Mutating an antibody Fv against an EF-hand protein

The starting design is an antibody Fv that rests mostly nonpolar heavy-chain (VH) side chains against the helices of an EF-hand domain-containing protein from Heterotrichida, with a few light-chain (VL) contacts alongside. The target sequence may be just one domain of that protein. All structures and binding effects described here are inferred by computation, and none has been observed.

Target: MEENPQSSALDASPLSPNPEAKPLNAEEIAAFNDILVTYLTRHDTSRLEELFRLFDRNGNGTLSPLEIKTVMEQISGHGFSDDKLQNLLSIVDKNHDGQVDIREFISVMKRLTD

Starting design: VH: QVQLQESGPGLVKPSETLSLTCTVSGGSISGILSLWGWIRQPPGKGLEWIGSIFNSGTTLYNPSLKSRVTISVDTSKNQFSLKMNSMTAADTAVYYCARARLHFDFDPSPSISLLFDYWGQGTLVTVSS VL: QSALTQPPSVSGAPGQRVAISCTGSSAKIFRNTKIHWYQQLPRTAPKLLIYGSNKRPSGVPDRFSGSQSGTSASLVITGLQPEDEADYFCQSFVKSLPIFVFGTGTKVTVL

Here is the predicted structure of the unmutated complex.
């Protein structure tokens, strides 16, 4: 699923930053931590749309594999393999468009609190 | 490489308070979802989780110890600390500090968990008069 | 009483296979979560050995493997080596409480 590196969407110039690879800034990291702490410790699912927007690095309303990888690598401090990413997409991406929409994201995250 | 080192007294008198500090080097205590824990091990016995703290100050405690344990973080010193009141001989143990990290997994089904990926060397604390 | 029970000890000769069970006292301990394993060599701190039930960190030999099903998890060592003689602990994070739980621990002896 990787990949088709921007050839169909946009600007593939090496001088243009890739918006899907944009790391979280300090304010976004603080929001991410706050949402995740209350999600993990109190099972608070009321802020999952806000959490989705932190993963949606280019702001287009869906999560690409690169957006997921970028955020996951930043939060873990480790590499996130393409094989693991493809396994995630095979489970979550029900409409098989290579993207994760907000309803798919929220459904998975709520299920994890069970 | 993140490294953790416990420091504090090796001998504590009964009824007194244990105070330990963990110094983190080779990395920042103030990362995304940074969770820092204390675990102890009585000689010849198993591991017991004492408690953990997010760098935000939110704490989780072992319910059996909660009434006498306080864990704190000092991000300016890159340290976190354990205080345990009313020590008894049963509290004699090696005390470890450790970093926890988040693990997401989707195979075979979605799951979320926490694990300890870096540990200090441990410090023996003996409670004796 | 730990919520995660392991046999106190297992043993095997060099080259043999040993397995260590980790059994939860209830389904909640394993719900939507993964079991992790730690190796503790004599007089050392524990070290992460297996995470996410079956994944090896860099540097852990492939003779170590793990699995998880229902309320049970298993750590398997094939081709047992003398340096595998250690204590082994499973661990869960029980989200509903929330708490960390370590298993009771298993001493592996190499004969």
């Amino acid at each position: 699923m990787e990949e088709n590196p921007q050839s169909s969407a946009l600007d593939a110039s090496p001088l243009s930053p890739n918006p899907e690879a944009k790391p979280l800034n300090a304010e976004e990291i603080a929001a991410f931590n706050d949402i995740l702490v209350t999600y993990l410790t109190r099972h608070d699912t009321s802020r999952l749309e806000e959490l989705f927007r932190l993963f949606d690095r280019n702001g287009n309303g869906t999560l690409s594999p690169l957006e997921i990888k970028t955020v996951m690598e930043q939060i873990s401090g480790h590499g996130f393999s393409d094989d693991k990413l493809q396994n995630l997409l095979s489970i979550v991406d029900k409409n098989h468009d290579g993207q994760v929409d907000i309803r798919e994201f929220i459904s998975v995250m709520k299920r994890l609190t069970d | 490489q993140v490294q953790l080192q416990e420091s504090g007294p090796g001998l504590v008198k009964p009824s007194e308070t244990l105070s330990l500090t963990c110094t983190v080097s080779g990395g920042s205590i103030s990362g995304i979802l940074s969770l820092w824990g204390w675990i102890r091990q009585p000689p010849g016995k198993g591991l017991e989780w004492i408690g953990s703290i997010f760098n935000s100050g939110t704490t989780l405690y072992n319910p059996s110890l909660k009434s006498r344990v306080t864990i704190s973080v000092d991000t300016s010193k890159n340290q976190f600390s354990l205080k345990m009141n009313s020590m008894t001989a049963a509290d004699t143990a090696v005390y470890y500090c450790a970093r926890a990290r988040l693990h997401f997994d989707f195979d075979p089904s979605p799951s979320i968990s926490l694990l300890f990926d870096y540990w200090g060397q441990g410090t023996l604390v003996t409670v004796s008069s | 009483q730990s919520a995660l029970t392991q046999p106190p000890s297992v043993s095997g000769a060099p080259g043999q296979r040993v397995a260590i069970s980790c059994t939860g006292s209830s389904a909640k301990i394993f719900r939507n979560t993964k079991i992790h394993w730690y190796q503790q060599l004599p007089r050392t701190a524990p070290k992460l050995l297996i995470y996410g039930s079956n994944k090896r960190p860099s540097g852990v030999p492939d003779r170590f493997s793990g699995s998880q099903s229902g309320t049970s998890a298993s750590l398997v060592i094939t081709g047992l080596q003398p340096e595998d003689e250690a204590d082994y602990f499973c661990q869960s994070f029980v989200k509903s409480l929330p708490i960390f739980v370590f298993g009771t621990g298993t001493k592996v002896t190499v004969l």

Numbering runs sequentially along each chain, without a standard antibody scheme. Binder residues are marked VH or VL, and unmarked residues are the target's.

In CDR-H1, VH Ile32 meets Ile29, Gln74 and Ile75, while VH Leu33 touches Leu36 and hydrogen-bonds through its backbone to Asn33. CDR-H2 covers Val37 and Thr41. CDR-H3 reaches Leu40, Met72, Leu88, Val92, Val108 and Leu112, and VL contacts His43 and the C-terminal end.

1. What does VH T58V do in CDR-H2? The design ranks about the same as the start, which remains the running best. Valine swaps threonine's hydroxyl for a methyl and leans on Val37 just as before, suggesting that this contact has no need of the hydroxyl.

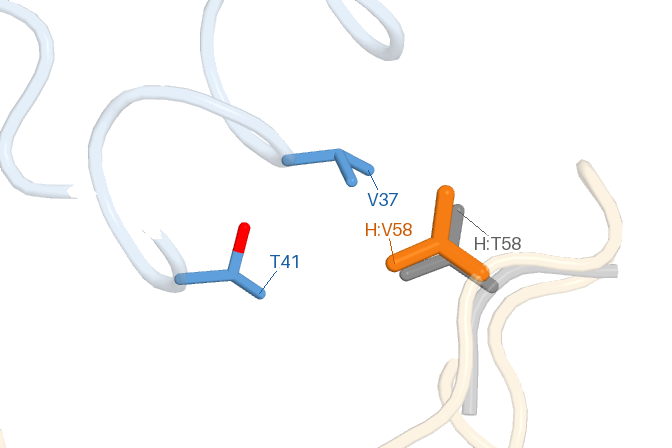
VH T58V near target Val37 and Thr41, with the old side chain gray, the new one orange and target residues blue. The close-ups each come from a single predicted structure, whose polar contacts are dashed; the discussion ignores those that don't recur across predictions.

2. How does VH I32P fare in CDR-H1? Predicted affinity increases, and this becomes the running best. Proline trades isoleucine's contacts with Ile29, Gln74 and Ile75 for one with Ala30. The binder repositions, letting VH Thr58 hydrogen-bond to Arg42 while VH Leu33 leaves Leu36. The gain may come from the new placement, since the proline itself touches little.

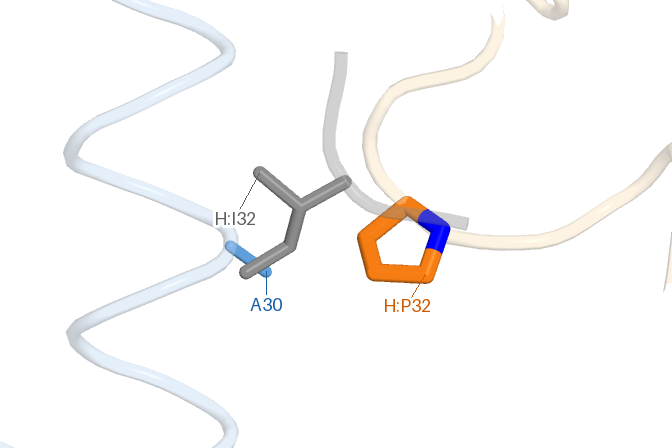
VH I32P near target Ala30, with the old binder laid onto the new pose.

3. What follows from VH S56T in CDR-H2 together with VL P98N in CDR-L3? The pair ranks better, and both are carried forward. Serine only grazed Arg42, whereas threonine rests against Asn33. Asparagine keeps proline's contact with Thr41 and adds a hydrogen bond to its backbone, which proline cannot donate. The binder moves again, bonding the VH Gly31 backbone to Asn33 and bringing VH Pro32 to Ile75, while VH Thr58 releases Arg42. Neither mutation can be credited separately.

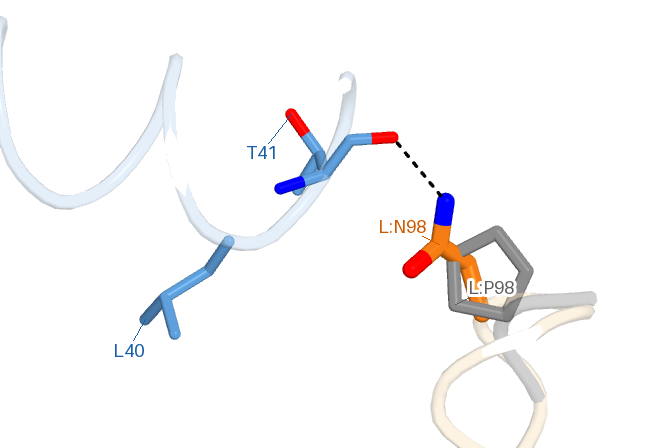
VL P98N near target Leu40 and Thr41, with the old binder laid onto the new pose.

4. What happens with VH F106R in CDR-H3? The predicted effect is negative, so phenylalanine stays. Its ring lay among Phe80, Lys84, Asn87 and Leu88, while arginine goes to Ser90 and Ile91 instead. The backbone hydrogen bond from VH Phe104 to Lys84 also disappears. A charged, flexible chain is probably a poor substitute for a ring on this partly oily patch.

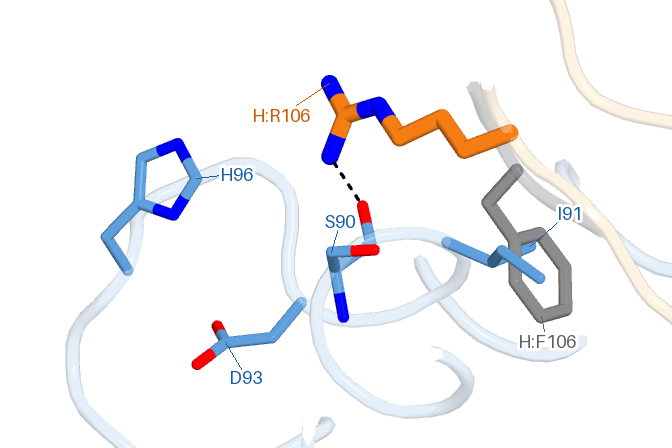
VH F106R near target Ser90, Ile91, Asp93 and His96.

5. And VH L33M in CDR-H1 combined with VH T58V? The combination is computed to be unfavorable and is dropped. Methionine keeps leucine's contacts with Asn33, Leu36 and Val37, but a backbone-to-backbone hydrogen bond with Ile75 gives way to simple contact. VH Gly31 loses its bond to Asn33, and valine still meets Val37. Round 1 makes methionine the likelier cause, though it is not tested alone.

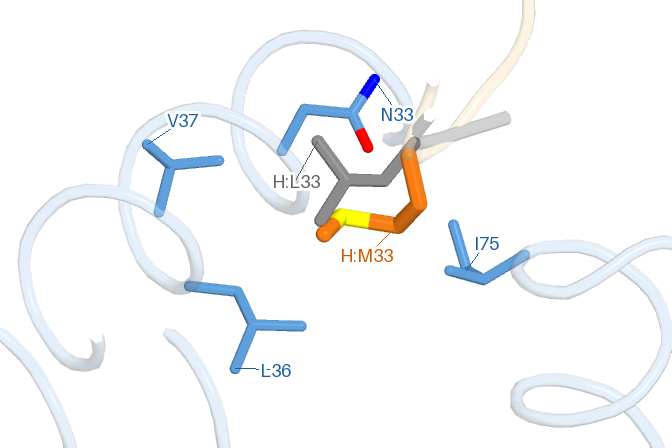
VH L33M near target Asn33, Leu36, Val37 and Ile75.

6. How does VH T58Y compare? Predicted affinity is essentially unchanged, and threonine is retained. The larger aromatic side chain keeps Val37 and extends to Thr41, so there is room here, but filling it brings no evident benefit.

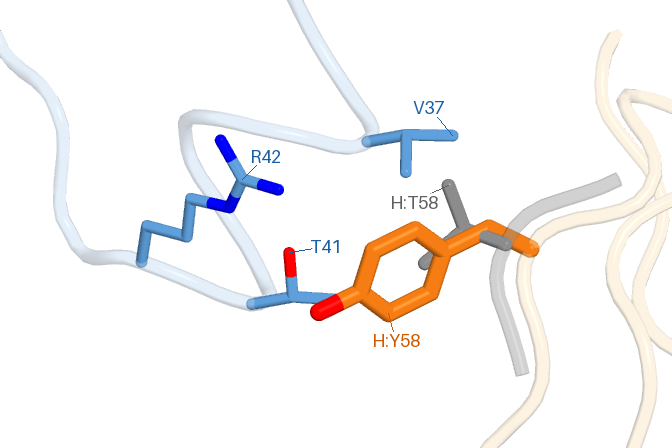
VH T58Y near target Val37, Thr41 and Arg42.

7. What comes of pairing VH P32E with VH F54Y in CDR-H2? The result ranks level with the running best, which stands. Glutamate gives up proline's contact with Ile75 and finds no lasting partner. Tyrosine keeps Val37, loses Thr41 and hydrogen-bonds to Asp34, an option phenylalanine lacks. As the binder resettles, VH Thr58 bonds to Arg42 and VH Leu33 leaves Leu36. Gains and losses may cancel.

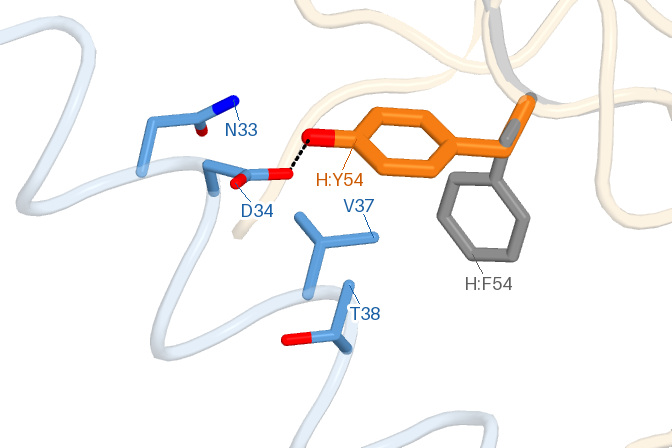
VH F54Y near target Asn33, Asp34, Val37 and Thr38, with the old binder laid onto the new pose.

8. What is the effect of VH S111P in CDR-H3? It ranks worse and is not kept. Serine only brushed Leu112, and proline makes no consistent contact. Further along the loop, VH Phe104 loses Leu112 and its bond to Lys84, and VH Phe106 loses Asn87. A second proline directly after VH Pro110 may restrict the backbone enough to misplace both rings.

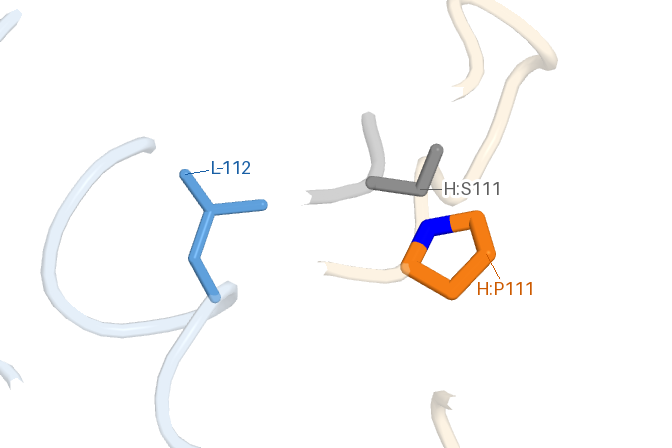
VH S111P near target Leu112.

9. Where does VL N98E lead? Predicted affinity decreases sharply, so asparagine remains. Glutamate still touches Thr41 but loses the hydrogen bond to its backbone. If that bond goes to the carbonyl oxygen, an amide can donate it and a carboxylate cannot. CDR-H3 changes too: VH Phe106 leaves Phe80 and Lys84 for Ile91, and VH Phe104 loses its Lys84 bond.

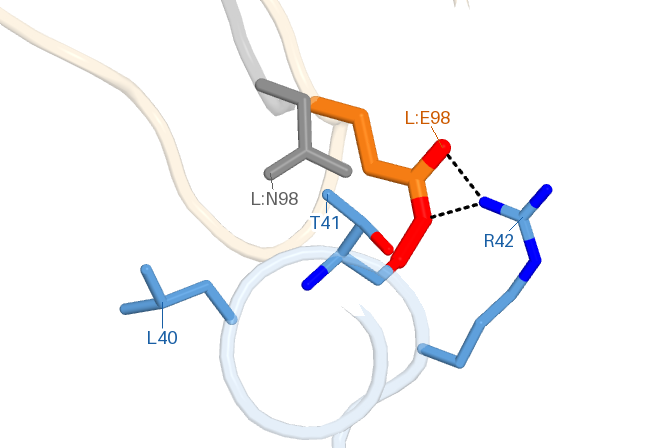
VL N98E near target Leu40, Thr41 and Arg42.

10. What about VH P110Y in CDR-H3? This mutation is computed to be unfavorable, and proline stays. Tyrosine keeps the contacts with Ile91, Val108, Arg111 and Leu112 and even adds a hydrogen bond to Arg111, but the bond between VH Phe104 and Lys84 is lost. Proline's constrained ring may shape the loop in a way that an extra bond cannot replace.

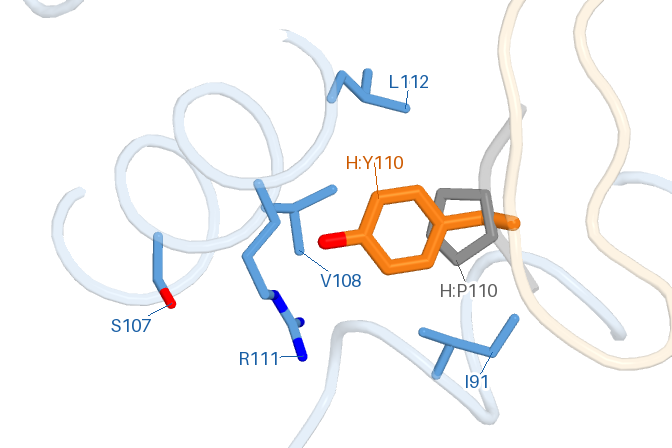
VH P110Y near target Ile91, Val108, Arg111 and Leu112.

11. How do VH L102Q and VH P108V, both in CDR-H3, do together? The predicted effect is neutral, and neither is adopted. Polar glutamine gives up leucine's contact with Leu40 and only skims Leu36, while valine is as marginal at Ile91 as proline was. The VH Phe104 bond to Lys84 vanishes here too, so its loss does not always lower the ranking. The contacts leave this tolerance unexplained.

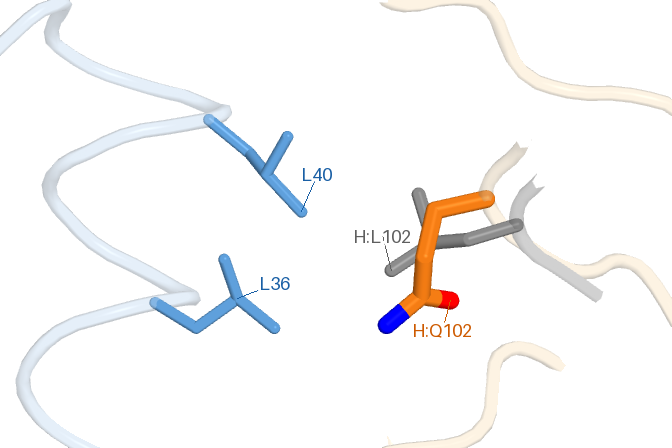
VH L102Q near target Leu36 and Leu40.

12. What does VH P32L bring? The design ranks better and takes over as the running best. Proline touched Ile75, whereas leucine reaches Ile29, Phe32 and Gln74. With the binder reseated, VH Phe54 gains Leu40 and VH Phe104 gains Ile75 and Met109, though VH Phe106 leaves Lys84. The starting isoleucine also met Ile29 and Gln74 yet ranked below proline, so side-chain shape and overall placement probably matter as well as hydrophobicity.

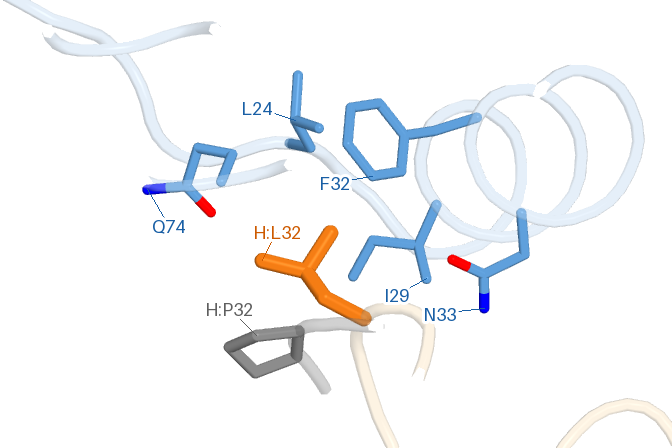
VH P32L near target Leu24, Ile29, Phe32, Asn33 and Gln74, with the old binder laid onto the new pose.

13. What does VL P57A do in CDR-L2? Predicted affinity holds steady, and the running best is unchanged. Neither residue stays in contact with the target, which fits the flat result, although VH Phe106 picks up Val108 elsewhere.

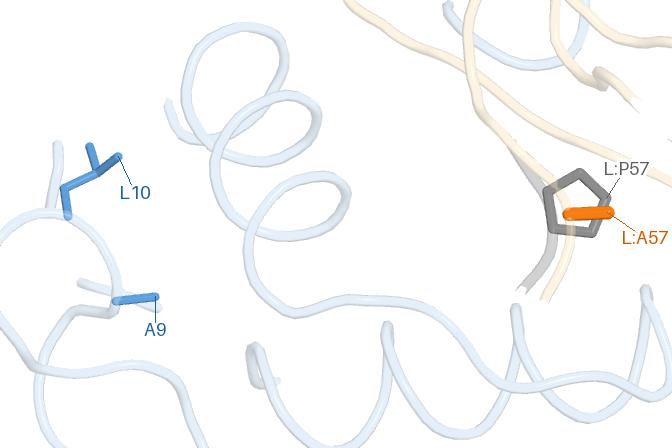
VL P57A with target Ala9 and Leu10.

14. How does VH L32S fare alongside VH P110I? The predicted effect is negative, and both are discarded. Serine hydrogen-bonds to the Gln74 backbone and touches Ile75, but abandons Ile29 and Phe32. Isoleucine keeps Val108 and Leu112 while losing Ile91 and Arg111. The binder moves, and VH Arg101 parts from His78. Both sites give up nonpolar contact, so either could be responsible.

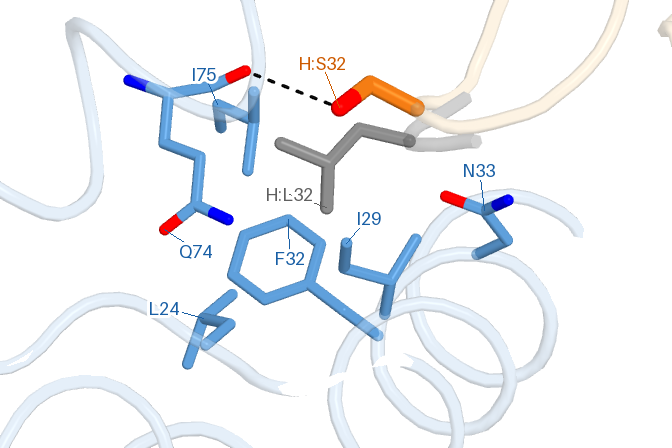
VH L32S near target Ile29, Phe32, Gln74 and Ile75.

15. What does VH T58V do on the present running best? It ranks about equal, so threonine stays. Both side chains meet Val37, as in round 1, and a new contact between VH Leu115 and Leu10 brings no clear advantage.

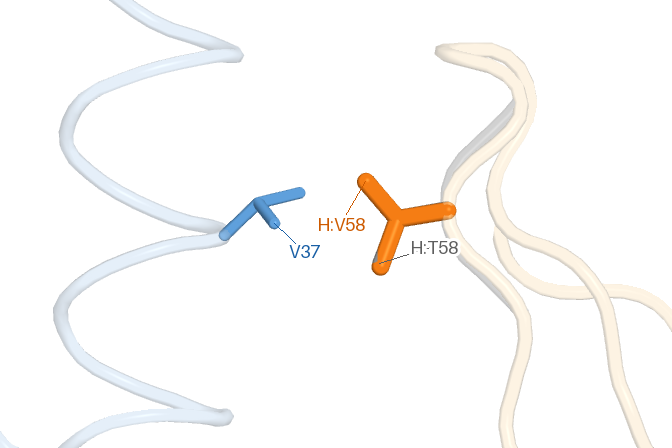
VH T58V near target Val37.

16. And VL R56Q in CDR-L2? The mutation is computed to be neutral and is not carried forward. It removes a positive charge, but neither arginine nor glutamine engages the target, so there is apparently little to gain or lose.

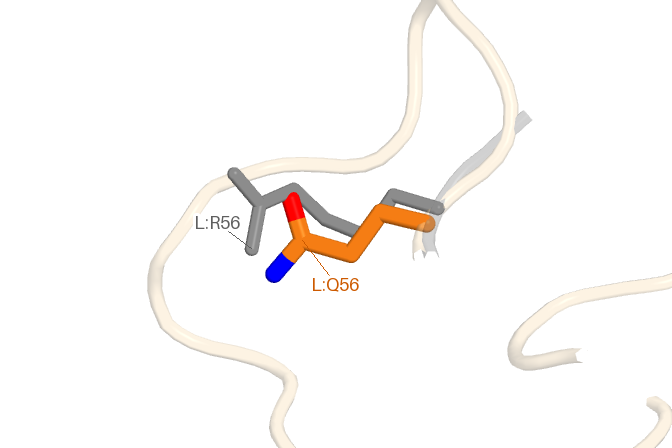
VL R56Q, with no target residue close enough to be drawn.

17. What results from VH N55H in CDR-H2? The design ranks far worse, and asparagine is kept. Histidine turns a glancing contact with Asn33 into a hydrogen bond, but the binder is displaced. VH Leu33 no longer lies against Asn33 or Val37, and VH Phe54 loses Leu40. The bulkier ring may pry these neighbors off the helix, which new contacts at Ile75 and Thr41 seem unable to offset.

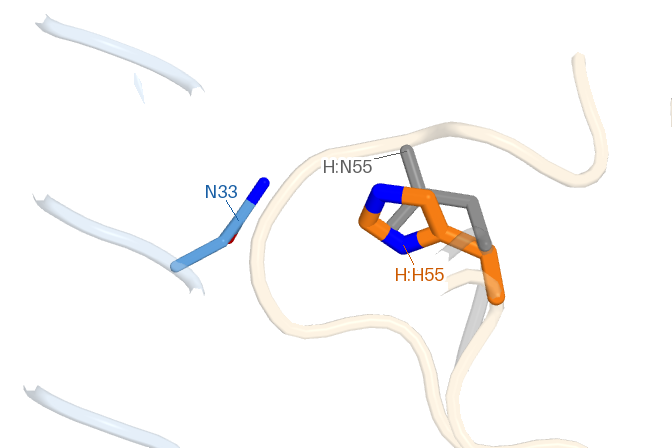
VH N55H near target Asn33, with the old binder laid onto the new pose.

The best design overall is the one from round 12, carrying VH I32L, VH S56T and VL P98N. It ranks far better than the start, and its interface is predicted with confidence.

Final design: VH: QVQLQESGPGLVKPSETLSLTCTVSGGSISGLLSLWGWIRQPPGKGLEWIGSIFNTGTTLYNPSLKSRVTISVDTSKNQFSLKMNSMTAADTAVYYCARARLHFDFDPSPSISLLFDYWGQGTLVTVSS VL: QSALTQPPSVSGAPGQRVAISCTGSSAKIFRNTKIHWYQQLPRTAPKLLIYGSNKRPSGVPDRFSGSQSGTSASLVITGLQPEDEADYFCQSFVKSLNIFVFGTGTKVTVL

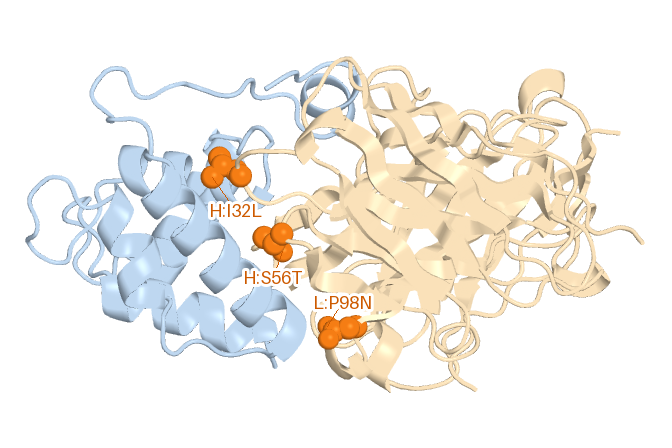
The whole final complex, with the target pale blue, the binder pale orange and the side chains that differ from the start as orange spheres.

What does this target want from a binder? The predictions favor nonpolar coverage of its helices: VH Leu32 against Ile29 and Phe32, VH Leu33 against Leu36 and Val37, and VH Phe54 across Val37, Leu40 and Thr41. In CDR-H3, they favor the ring of VH Phe106 by Met72, Phe80 and Leu88, and compact VH Pro110 against Ile91, Val108 and Leu112. VH Phe104, never mutated, bridges Met72, Ile75, Met109 and Leu112.

Among polar contacts, the predictions favor a neutral hydrogen-bond donor at VL 98 for the Thr41 backbone. The best design also bonds its CDR-H1 backbone to Asn33, with VH Thr56 alongside. VH 58 accepts threonine, valine or tyrosine, and the mutations at VL 56 and 57 make little difference.

The predictions argue most strongly against glutamate at VL 98 and histidine at VH 55, and also against arginine at VH 106, tyrosine at VH 110 and proline at VH 111. Here, a new hydrogen bond is not predicted to help when the surrounding loops lose their fit.